How does a small helical protein grip a surface built largely from strands and loops, where tyrosine rings and an oily methionine lie among polar groups that water already serves well? That is the problem posed by this site on a Tox-PL domain-containing protein from Paenibacillus.

Target sequence: MHEKNPETIPDQNCTLCTIAGLHIPALTPYQVFEQTGYMDGPPHDSEAISAMLVTMKMSDGSYERFATLEEAERAMLQFGDNQKFCVGYASDQDVGHMVAAQKAMGGMYYYDFQNSTHAQLPTSTGYKFYVWPIYS

Starting minibinder, 69 residues: QLERYRRALRQELDRRDFLAFLFFTPPDVVRELARDGEDRELLRRYYRRFTPRERAYAERNGFAFLARV

Predicted complex (target, then binder):
Amino acid sequence: MHEKNPETIPDQNCTLCTIAGLHIPALTPYQVFEQTGYMDGPPHDSEAISAMLVTMKMSDGSYERFATLEEAERAMLQFGDNQKFCVGYASDQDVGHMVAAQKAMGGMYYYDFQNSTHAQLPTSTGYKFYVWPIYS
Amino acid sequence: QLERYRRALRQELDRRDFLAFLFFTPPDVVRELARDGEDRELLRRYYRRFTPRERAYAERNGFAFLARV
Repeated sequence: MHEKNPETIPDQNCTLCTIAGLHIPALTPYQVFEQTGYMDGPPHDSEAISAMLVTMKMSDGSYERFATLEEAERAMLQFGDNQKFCVGYASDQDVGHMVAAQKAMGGMYYYDFQNSTHAQLPTSTGYKFYVWPIYS
Repeated sequence: QLERYRRALRQELDRRDFLAFLFFTPPDVVRELARDGEDRELLRRYYRRFTPRERAYAERNGFAFLARV
């Protein structure tokens, strides 16, 4: 049973949703919460996110931080085709969000597992982007 | 479980959005969605808009059945 706090409801937590959706086999956000204990934290809390991914056996926890979407995409495009990532982004004025990403057909494709929709990432100044490669 | 994917499918998806949906949805889930007549019509409409390159990619990733939806 979950506490009645927006940040404690797994289906409304972008990090839990993204990790759950990228897991093989797919999990619910609740299952990720049960295994990691992660209830709070913004998508730029990179230490916590790395720990979650290690716990879920989806990553070694390594990530890179980029000052622009263009730089993040350039780095992701150097991976092999079908490589998947967690991508978190935030700014001083935006608590931020996390989405799934995949390199395919020479480009990057994003998906927002929290909202069940294609994601568009910000190109405005001030955002930082955090990228975790996910094991296949 | 299925309802999250049904909600995604029933948004207005352009080709790029539908590709992303397929990249992040297991093929067996898409097969299950195709049992519903409304979802099947959406899948058919979206898939018909793919370029040959997009179709080839989808087929390599377990979605060849969409050609017959």

All structures and binding changes here come from computer prediction, with nothing measured at the bench. Mutations always refer to the binder, and each round is compared with the current lead.

## Round 1: D17S/F21W

Problem: In binder helix 2, Asp17 hydrogen-bonds to and rests against target His118, while Phe21 grazes target Tyr111. What do serine and tryptophan bring?

Solution: The pair is predicted to strengthen binding and becomes the current lead. Ser17 stays against His118, Trp21 settles onto Tyr111, and binder Asn61 gains a hydrogen bond to target Asn82. The larger ring may fill spare room, though neither mutation is tested alone.

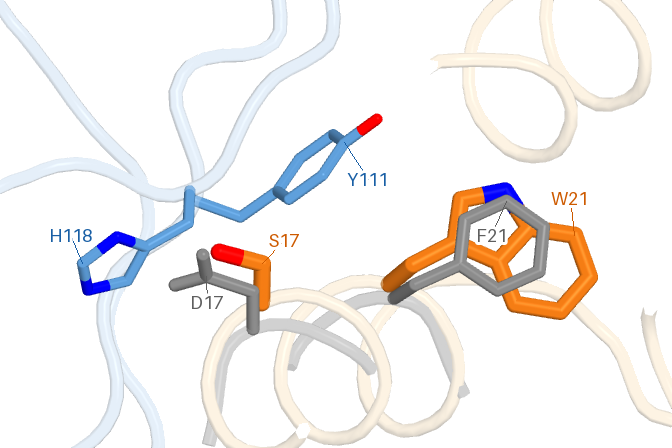
D17S/F21W beside Tyr111 and His118, with old side chains gray, new ones orange and target residues blue. In every panel, a dashed line is a polar contact in that particular model; a bond that most other predictions lack is treated as absent in the text.

## Round 2: R53E

Problem: Arg53, in helix 5, touches target Met105 and hydrogen-bonds to its backbone. Does reversing the charge matter?

Solution: Predicted binding is essentially unchanged, so the current lead stays. Glu53 loses the hydrogen bond but still meets Met105, suggesting that the bond is dispensable.

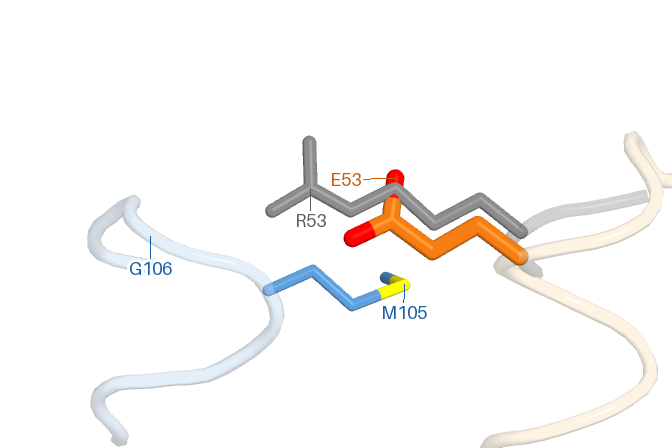
R53E near target Met105 and Gly106.

## Round 3: F24V/Y57L

Problem: Phe24, in helix 2, nestles among target Leu22, Lys84, Ala100, Ala101, Gln102, Tyr111 and Phe113. Tyr57, in helix 5, hydrogen-bonds to target Gln102 and touches Met105. Can smaller hydrophobic residues stand in?

Solution: The swap is predicted to weaken binding greatly, and the binder cannot be placed reliably. Losing either ring could be responsible.

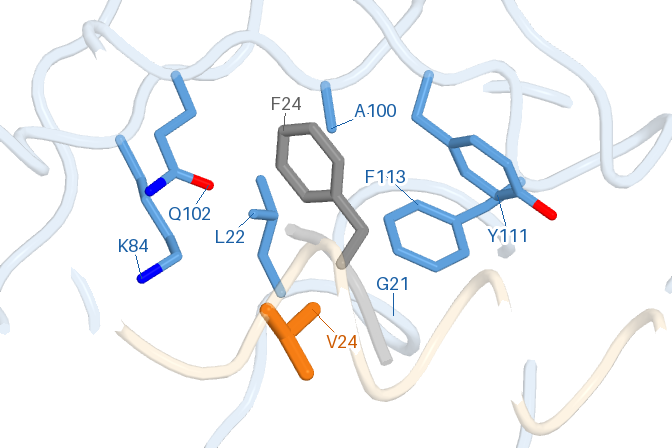
F24V among target Leu22, Lys84, Gln102, Tyr111 and Phe113.

## Round 4: F24I

Problem: What if only Phe24 changes, offering isoleucine to that same cluster of target residues?

Solution: Again, predicted binding weakens sharply, with no trustworthy arrangement of the complex. Hydrophobicity alone seems insufficient: the pocket probably needs the reach and flat face of a ring.

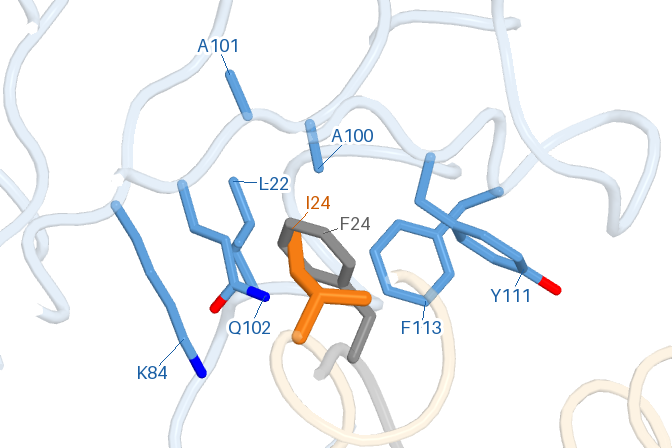
F24I among target Leu22, Ala100, Ala101, Tyr111 and Phe113.

## Round 5: L19Y

Problem: Leu19, in helix 2, leans on target Tyr109. How does a tyrosine fare in its place?

Solution: It is predicted to weaken binding severely. Tyr19 reaches target Met105 as well as Tyr109, but binder Phe23 loses contact with target Gln102. The extra bulk may push this neighbor out of position.

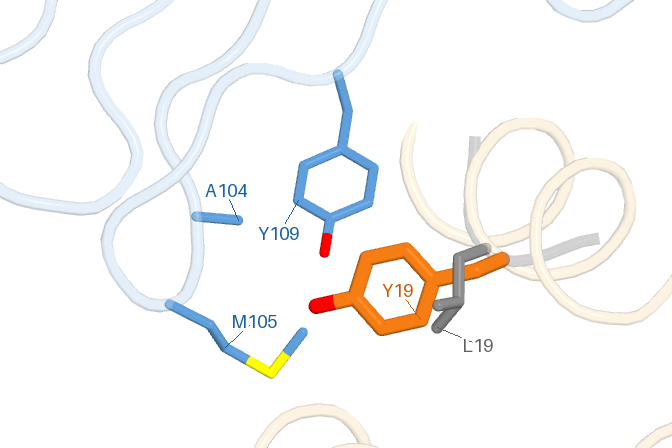
L19Y beside target Ala104, Met105 and Tyr109.

## Round 6: Q11N/N61Q

Problem: Loop residue Gln11 skims target Asn115, Ser116 and Thr117, while Asn61, in helix 5, hydrogen-bonds to target Asn82. What follows from shortening one amide side chain and lengthening the other?

Solution: Binding is predicted to strengthen, and both mutations join the current lead. Asn11 brushes Ser116 and Gln61 keeps the bond to Asn82, so the contacts offer no clear explanation.

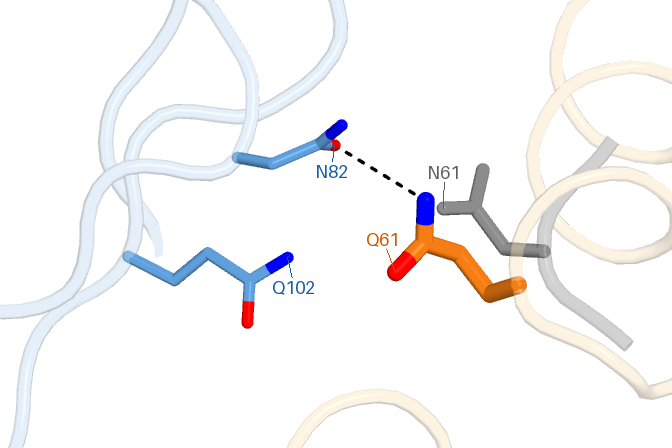
N61Q near target Asn82 and Gln102.

## Round 7: Y5H/A20H

Problem: Tyr5, in helix 1, lightly touches target Ala26 and Phe113. Ala20, in helix 2, grazes target Tyr109, Tyr110, Tyr111 and His118. Do histidines suit these spots?

Solution: Together they are predicted to weaken binding drastically, leaving the binder's placement uncertain. His20 may be too large for its aromatic surroundings, but His5 could also contribute.

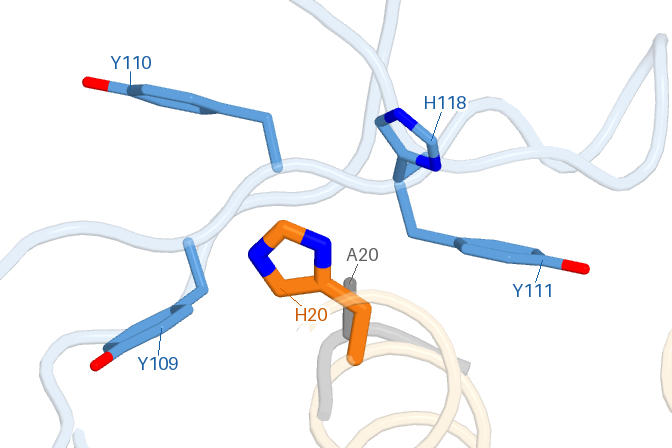
A20H among target Tyr109, Tyr110, Tyr111 and His118.

## Round 8: R16F

Problem: Arg16, in helix 2, lies against target Tyr109 and hydrogen-bonds to the backbone of target Met108. What does phenylalanine do here?

Solution: Modelled binding becomes much weaker. The binder shifts, putting Phe16 into the pocket that Phe24 occupies in the current lead, and binder Arg4 loses its hydrogen bond to the backbone of target Phe113. The new ring's many contacts apparently come at the cost of the original fit.

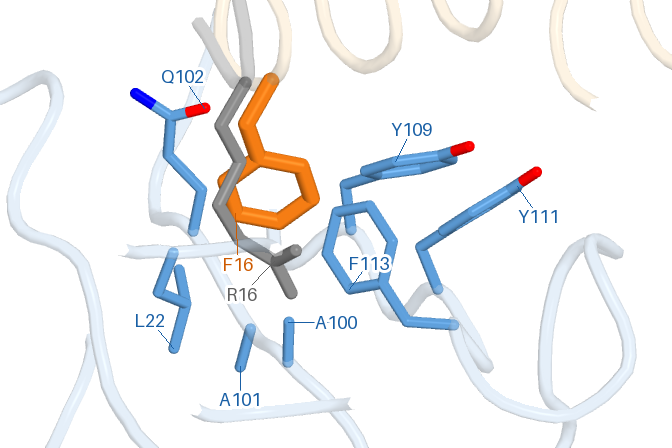
R16F near target Leu22, Tyr109, Tyr111 and Phe113, with the old binder overlaid on the new pose.

## Round 9: A8G

Problem: Ala8, in helix 1, sits against target Ser116. What happens without its methyl group?

Solution: The mutation is predicted to strengthen binding and is carried forward. Gly8 only skims target Tyr111 and Ser116, but binder Asn11 now hydrogen-bonds to the Ser116 backbone, and binder Leu19 reaches target Met105. Glycine usually destabilizes helices, yet here it may let other residues settle closer.

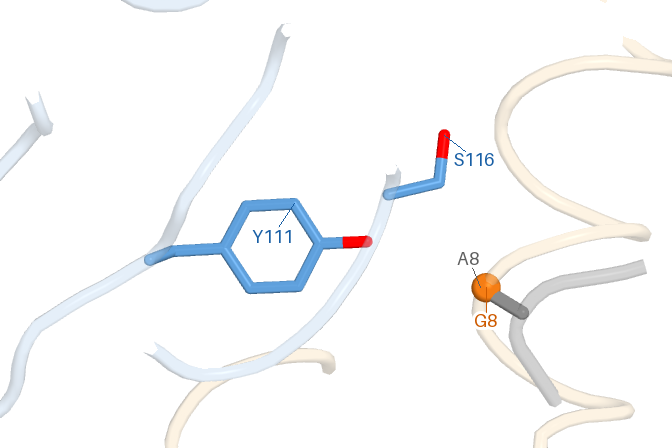
A8G beside target Tyr111 and Ser116.

## Round 10: S17K/F23P

Problem: In helix 2, Ser17 now hydrogen-bonds to target His118, and Phe23 covers target Gln102, Ala104, Met105 and Tyr109. How do lysine and proline compare?

Solution: They are predicted to weaken binding. Lys17 touches His118 without the hydrogen bond, and Pro23 trades the ring's contacts for a backbone hydrogen bond to target Lys84. Lost packing and proline's strain on a helix are both plausible causes.

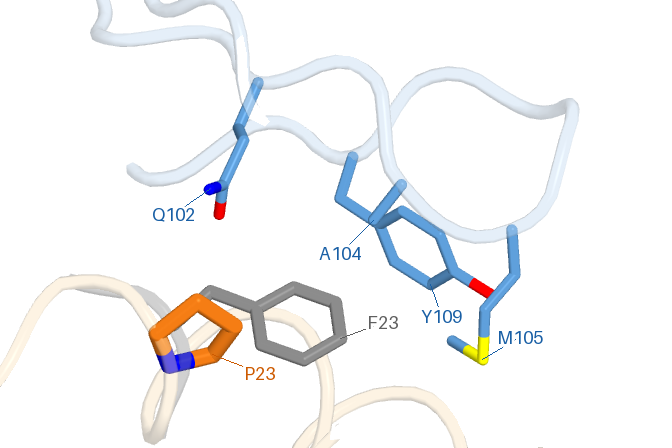
F23P beside target Gln102, Ala104, Met105 and Tyr109.

## Round 11: R4E/F23Y

Problem: Arg4, in helix 1, brushes target Cys17, Pro29, Phe113 and Ser116, while Phe23 covers the patch around target Ala104. What comes of reversing a charge and adding a hydroxyl?

Solution: Predicted binding weakens steeply. Glu4 retains only a faint touch on Ser116, and Tyr23 loses target Met105. The hydroxyl may be costly to bury, though its effect cannot be separated from that of the charge reversal.

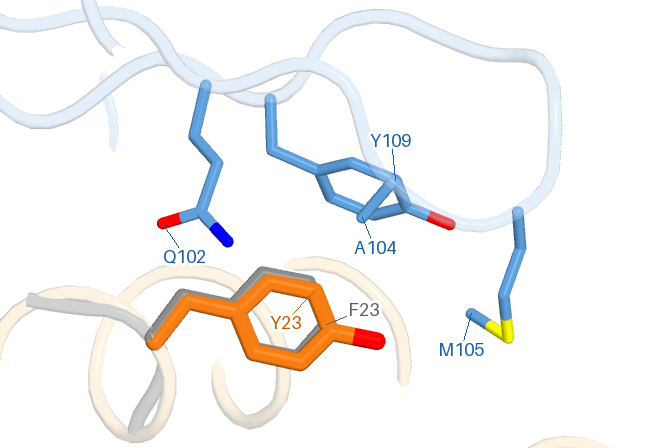
F23Y beside target Gln102, Ala104, Met105 and Tyr109.

## Round 12: Q1M/R53N

Problem: Gln1, at the binder's tip, rests on target Thr28, and Arg53 hydrogen-bonds to the backbone of target Met105. Do methionine and asparagine shift the balance?

Solution: Computed binding holds about level, and neither mutation is kept. Met1 moves to target Ala26 and Leu27, while Asn53 scarcely reaches Met105. As in round 2, the arginine's bond looks optional.

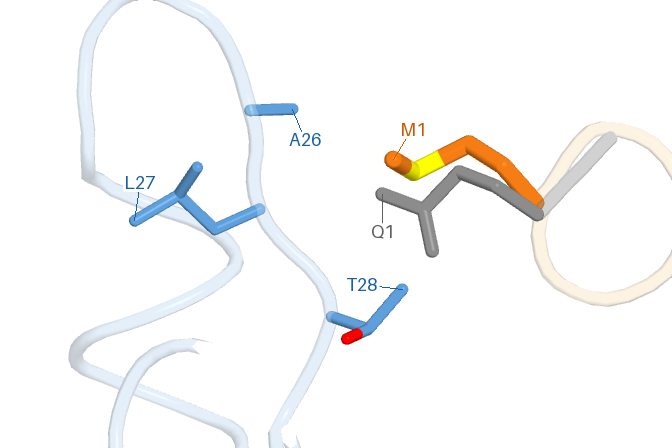
Q1M near target Ala26, Leu27 and Thr28.

## Round 13: R7S/L19Y

Problem: Arg7, in helix 1, grazes target Ser116, and Leu19 now touches target Met105 and Tyr109. How does tyrosine at 19 behave alongside serine at 7?

Solution: This combination is predicted to weaken binding greatly. Ser7 still grazes Ser116 and Tyr19 adds target Ala104, but binder Phe23 loses target Gln102, Ala104 and Met105. The echo of round 5 suggests two rings competing for one patch.

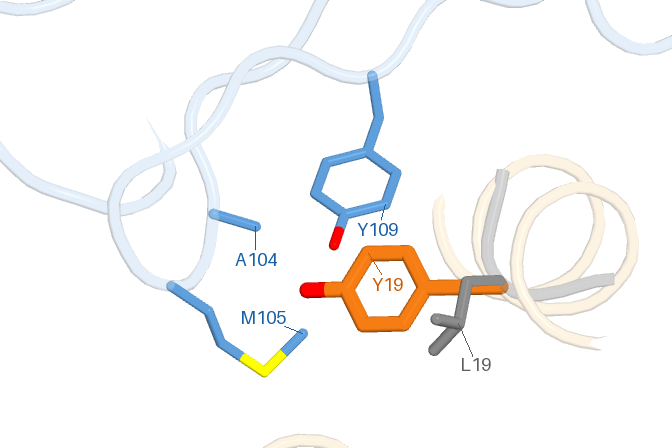
L19Y against target Ala104, Met105 and Tyr109.

## Round 14: G8Y/F23Y

Problem: Gly8 skims target Tyr111 and Ser116, and Phe23 spans the patch between target Gln102 and Tyr109. What if both become tyrosine?

Solution: Far weaker binding is predicted, with no dependable model of the complex. A large ring at position 8 may block close approach, and F23Y remains a suspect from round 11.

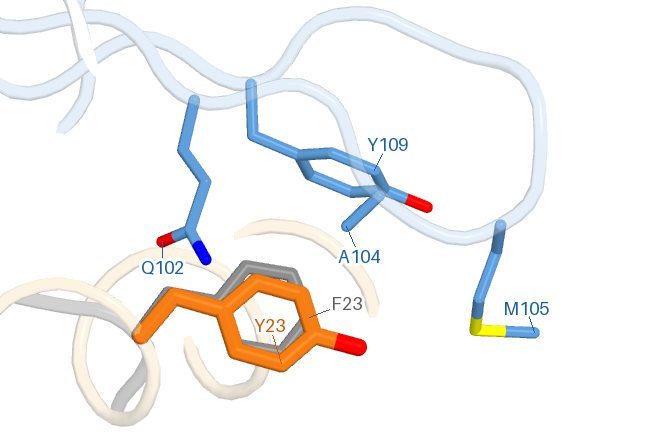
F23Y near target Gln102, Ala104, Met105 and Tyr109.

## Round 15: Q61W

Problem: Gln61 hydrogen-bonds to target Asn82. Is a broad aromatic surface a good trade for its amide?

Solution: Tryptophan is predicted to weaken binding sharply. It lies against Asn82 without the hydrogen bond, while binder Tyr57 switches its bond from target Gln102 to Asp81 and binder Phe23 loses target Met105. Although binder Arg4 gains a salt bridge to target Asp11, bulk at this polar edge seems to disturb the wider fit.

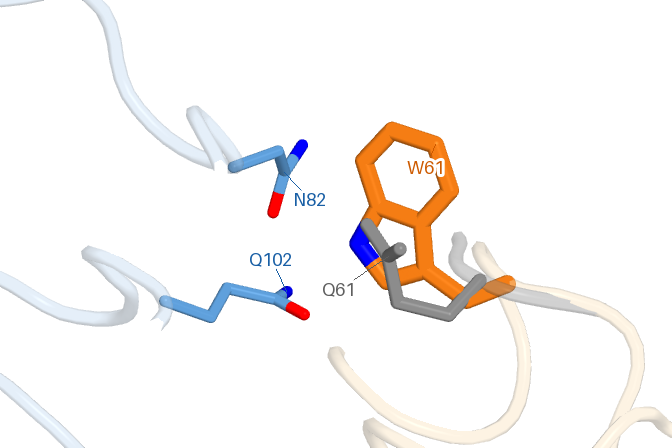
Q61W beside target Asn82 and Gln102.

## Round 16: G8N/R16M

Problem: Gly8 lies near target Tyr111 and Ser116, while Arg16 engages target Tyr109 and the Met108 backbone. What do asparagine and methionine offer?

Solution: Binding is expected to weaken severely. Asn8 brushes target Phe113 and Ser116, and binder Asn11 loses its bond to Ser116. Met16 touches target Tyr109 and His118 but cannot donate arginine's hydrogen bond. Either missing bond could matter.

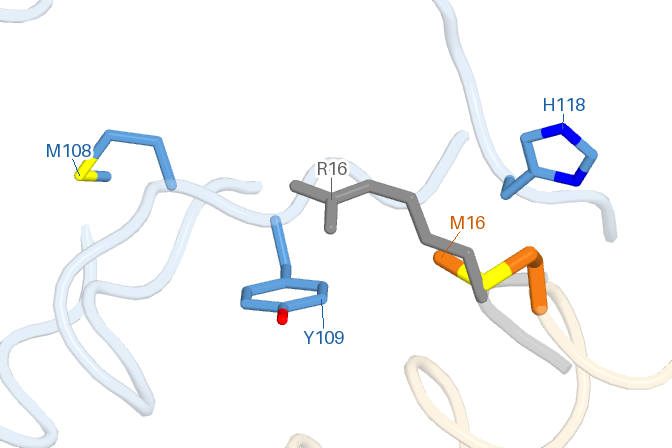
R16M near target Met108, Tyr109 and His118.

## Round 17: E54L

Problem: Glu54, in helix 5, rests on target Met105. Does that oily partner prefer leucine?

Solution: Predicted binding hardly moves, and the current lead stands. Leu54 keeps the contact. Binder Glu12 and Ala20 gain contacts with target His118, perhaps offsetting packing lost by binder Leu19 and Phe23.

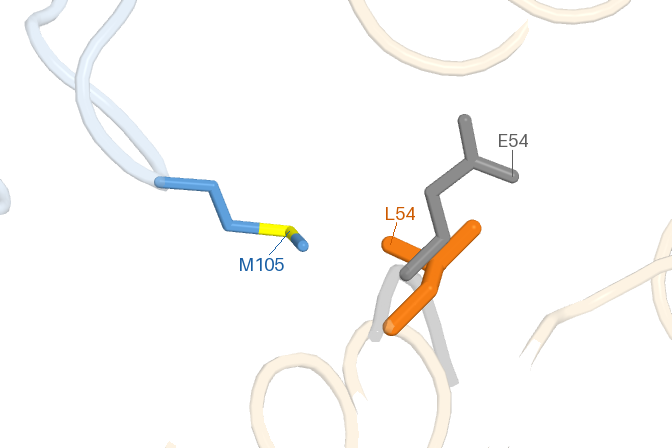
E54L beside target Met105.

## What this target wants

The best design carries A8G/Q11N/D17S/F21W/N61Q and is predicted to bind much more strongly than the start, with a confidently modelled interface.

Final sequence: QLERYRRGLRNELDRRSFLAWLFFTPPDVVRELARDGEDRELLRRYYRRFTPRERAYAERQGFAFLARV

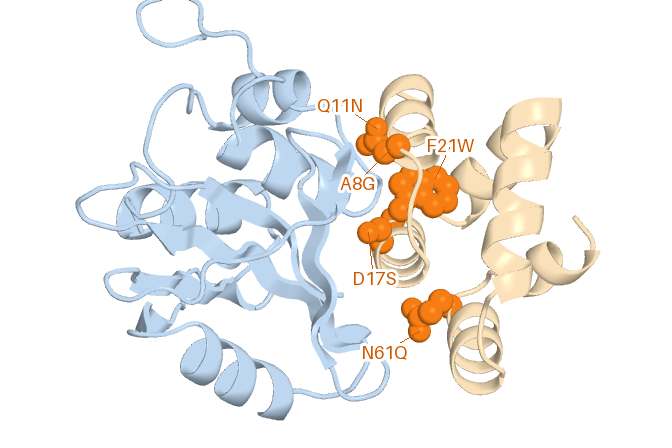
The final complex, with the target pale blue, the binder pale orange and the mutated side chains as orange spheres.

The predictions favor a hydrophobic face on binder helix 2: Phe24 in the pocket lined by target Leu22, Tyr111 and Phe113, Phe23 across target Ala104 and Met105, and a modest leucine at 19. Trp21 against target Tyr111 and Ser17 against target His118 are favored as a pair.

Around that core, they favor glycine at binder position 8 and hydrogen-bonding side chains: Arg16 for the target's Met108 backbone, Asn11 for its Ser116 backbone, and Tyr57 and Gln61 for its Asn82. Binder positions 1, 53 and 54 tolerate the substitutions tried.

The clearest things to avoid are a smaller aliphatic residue at 24 and aromatic rings at 16, 19 or 61. Those rings make contacts of their own in the models, but the binder loses established ones elsewhere.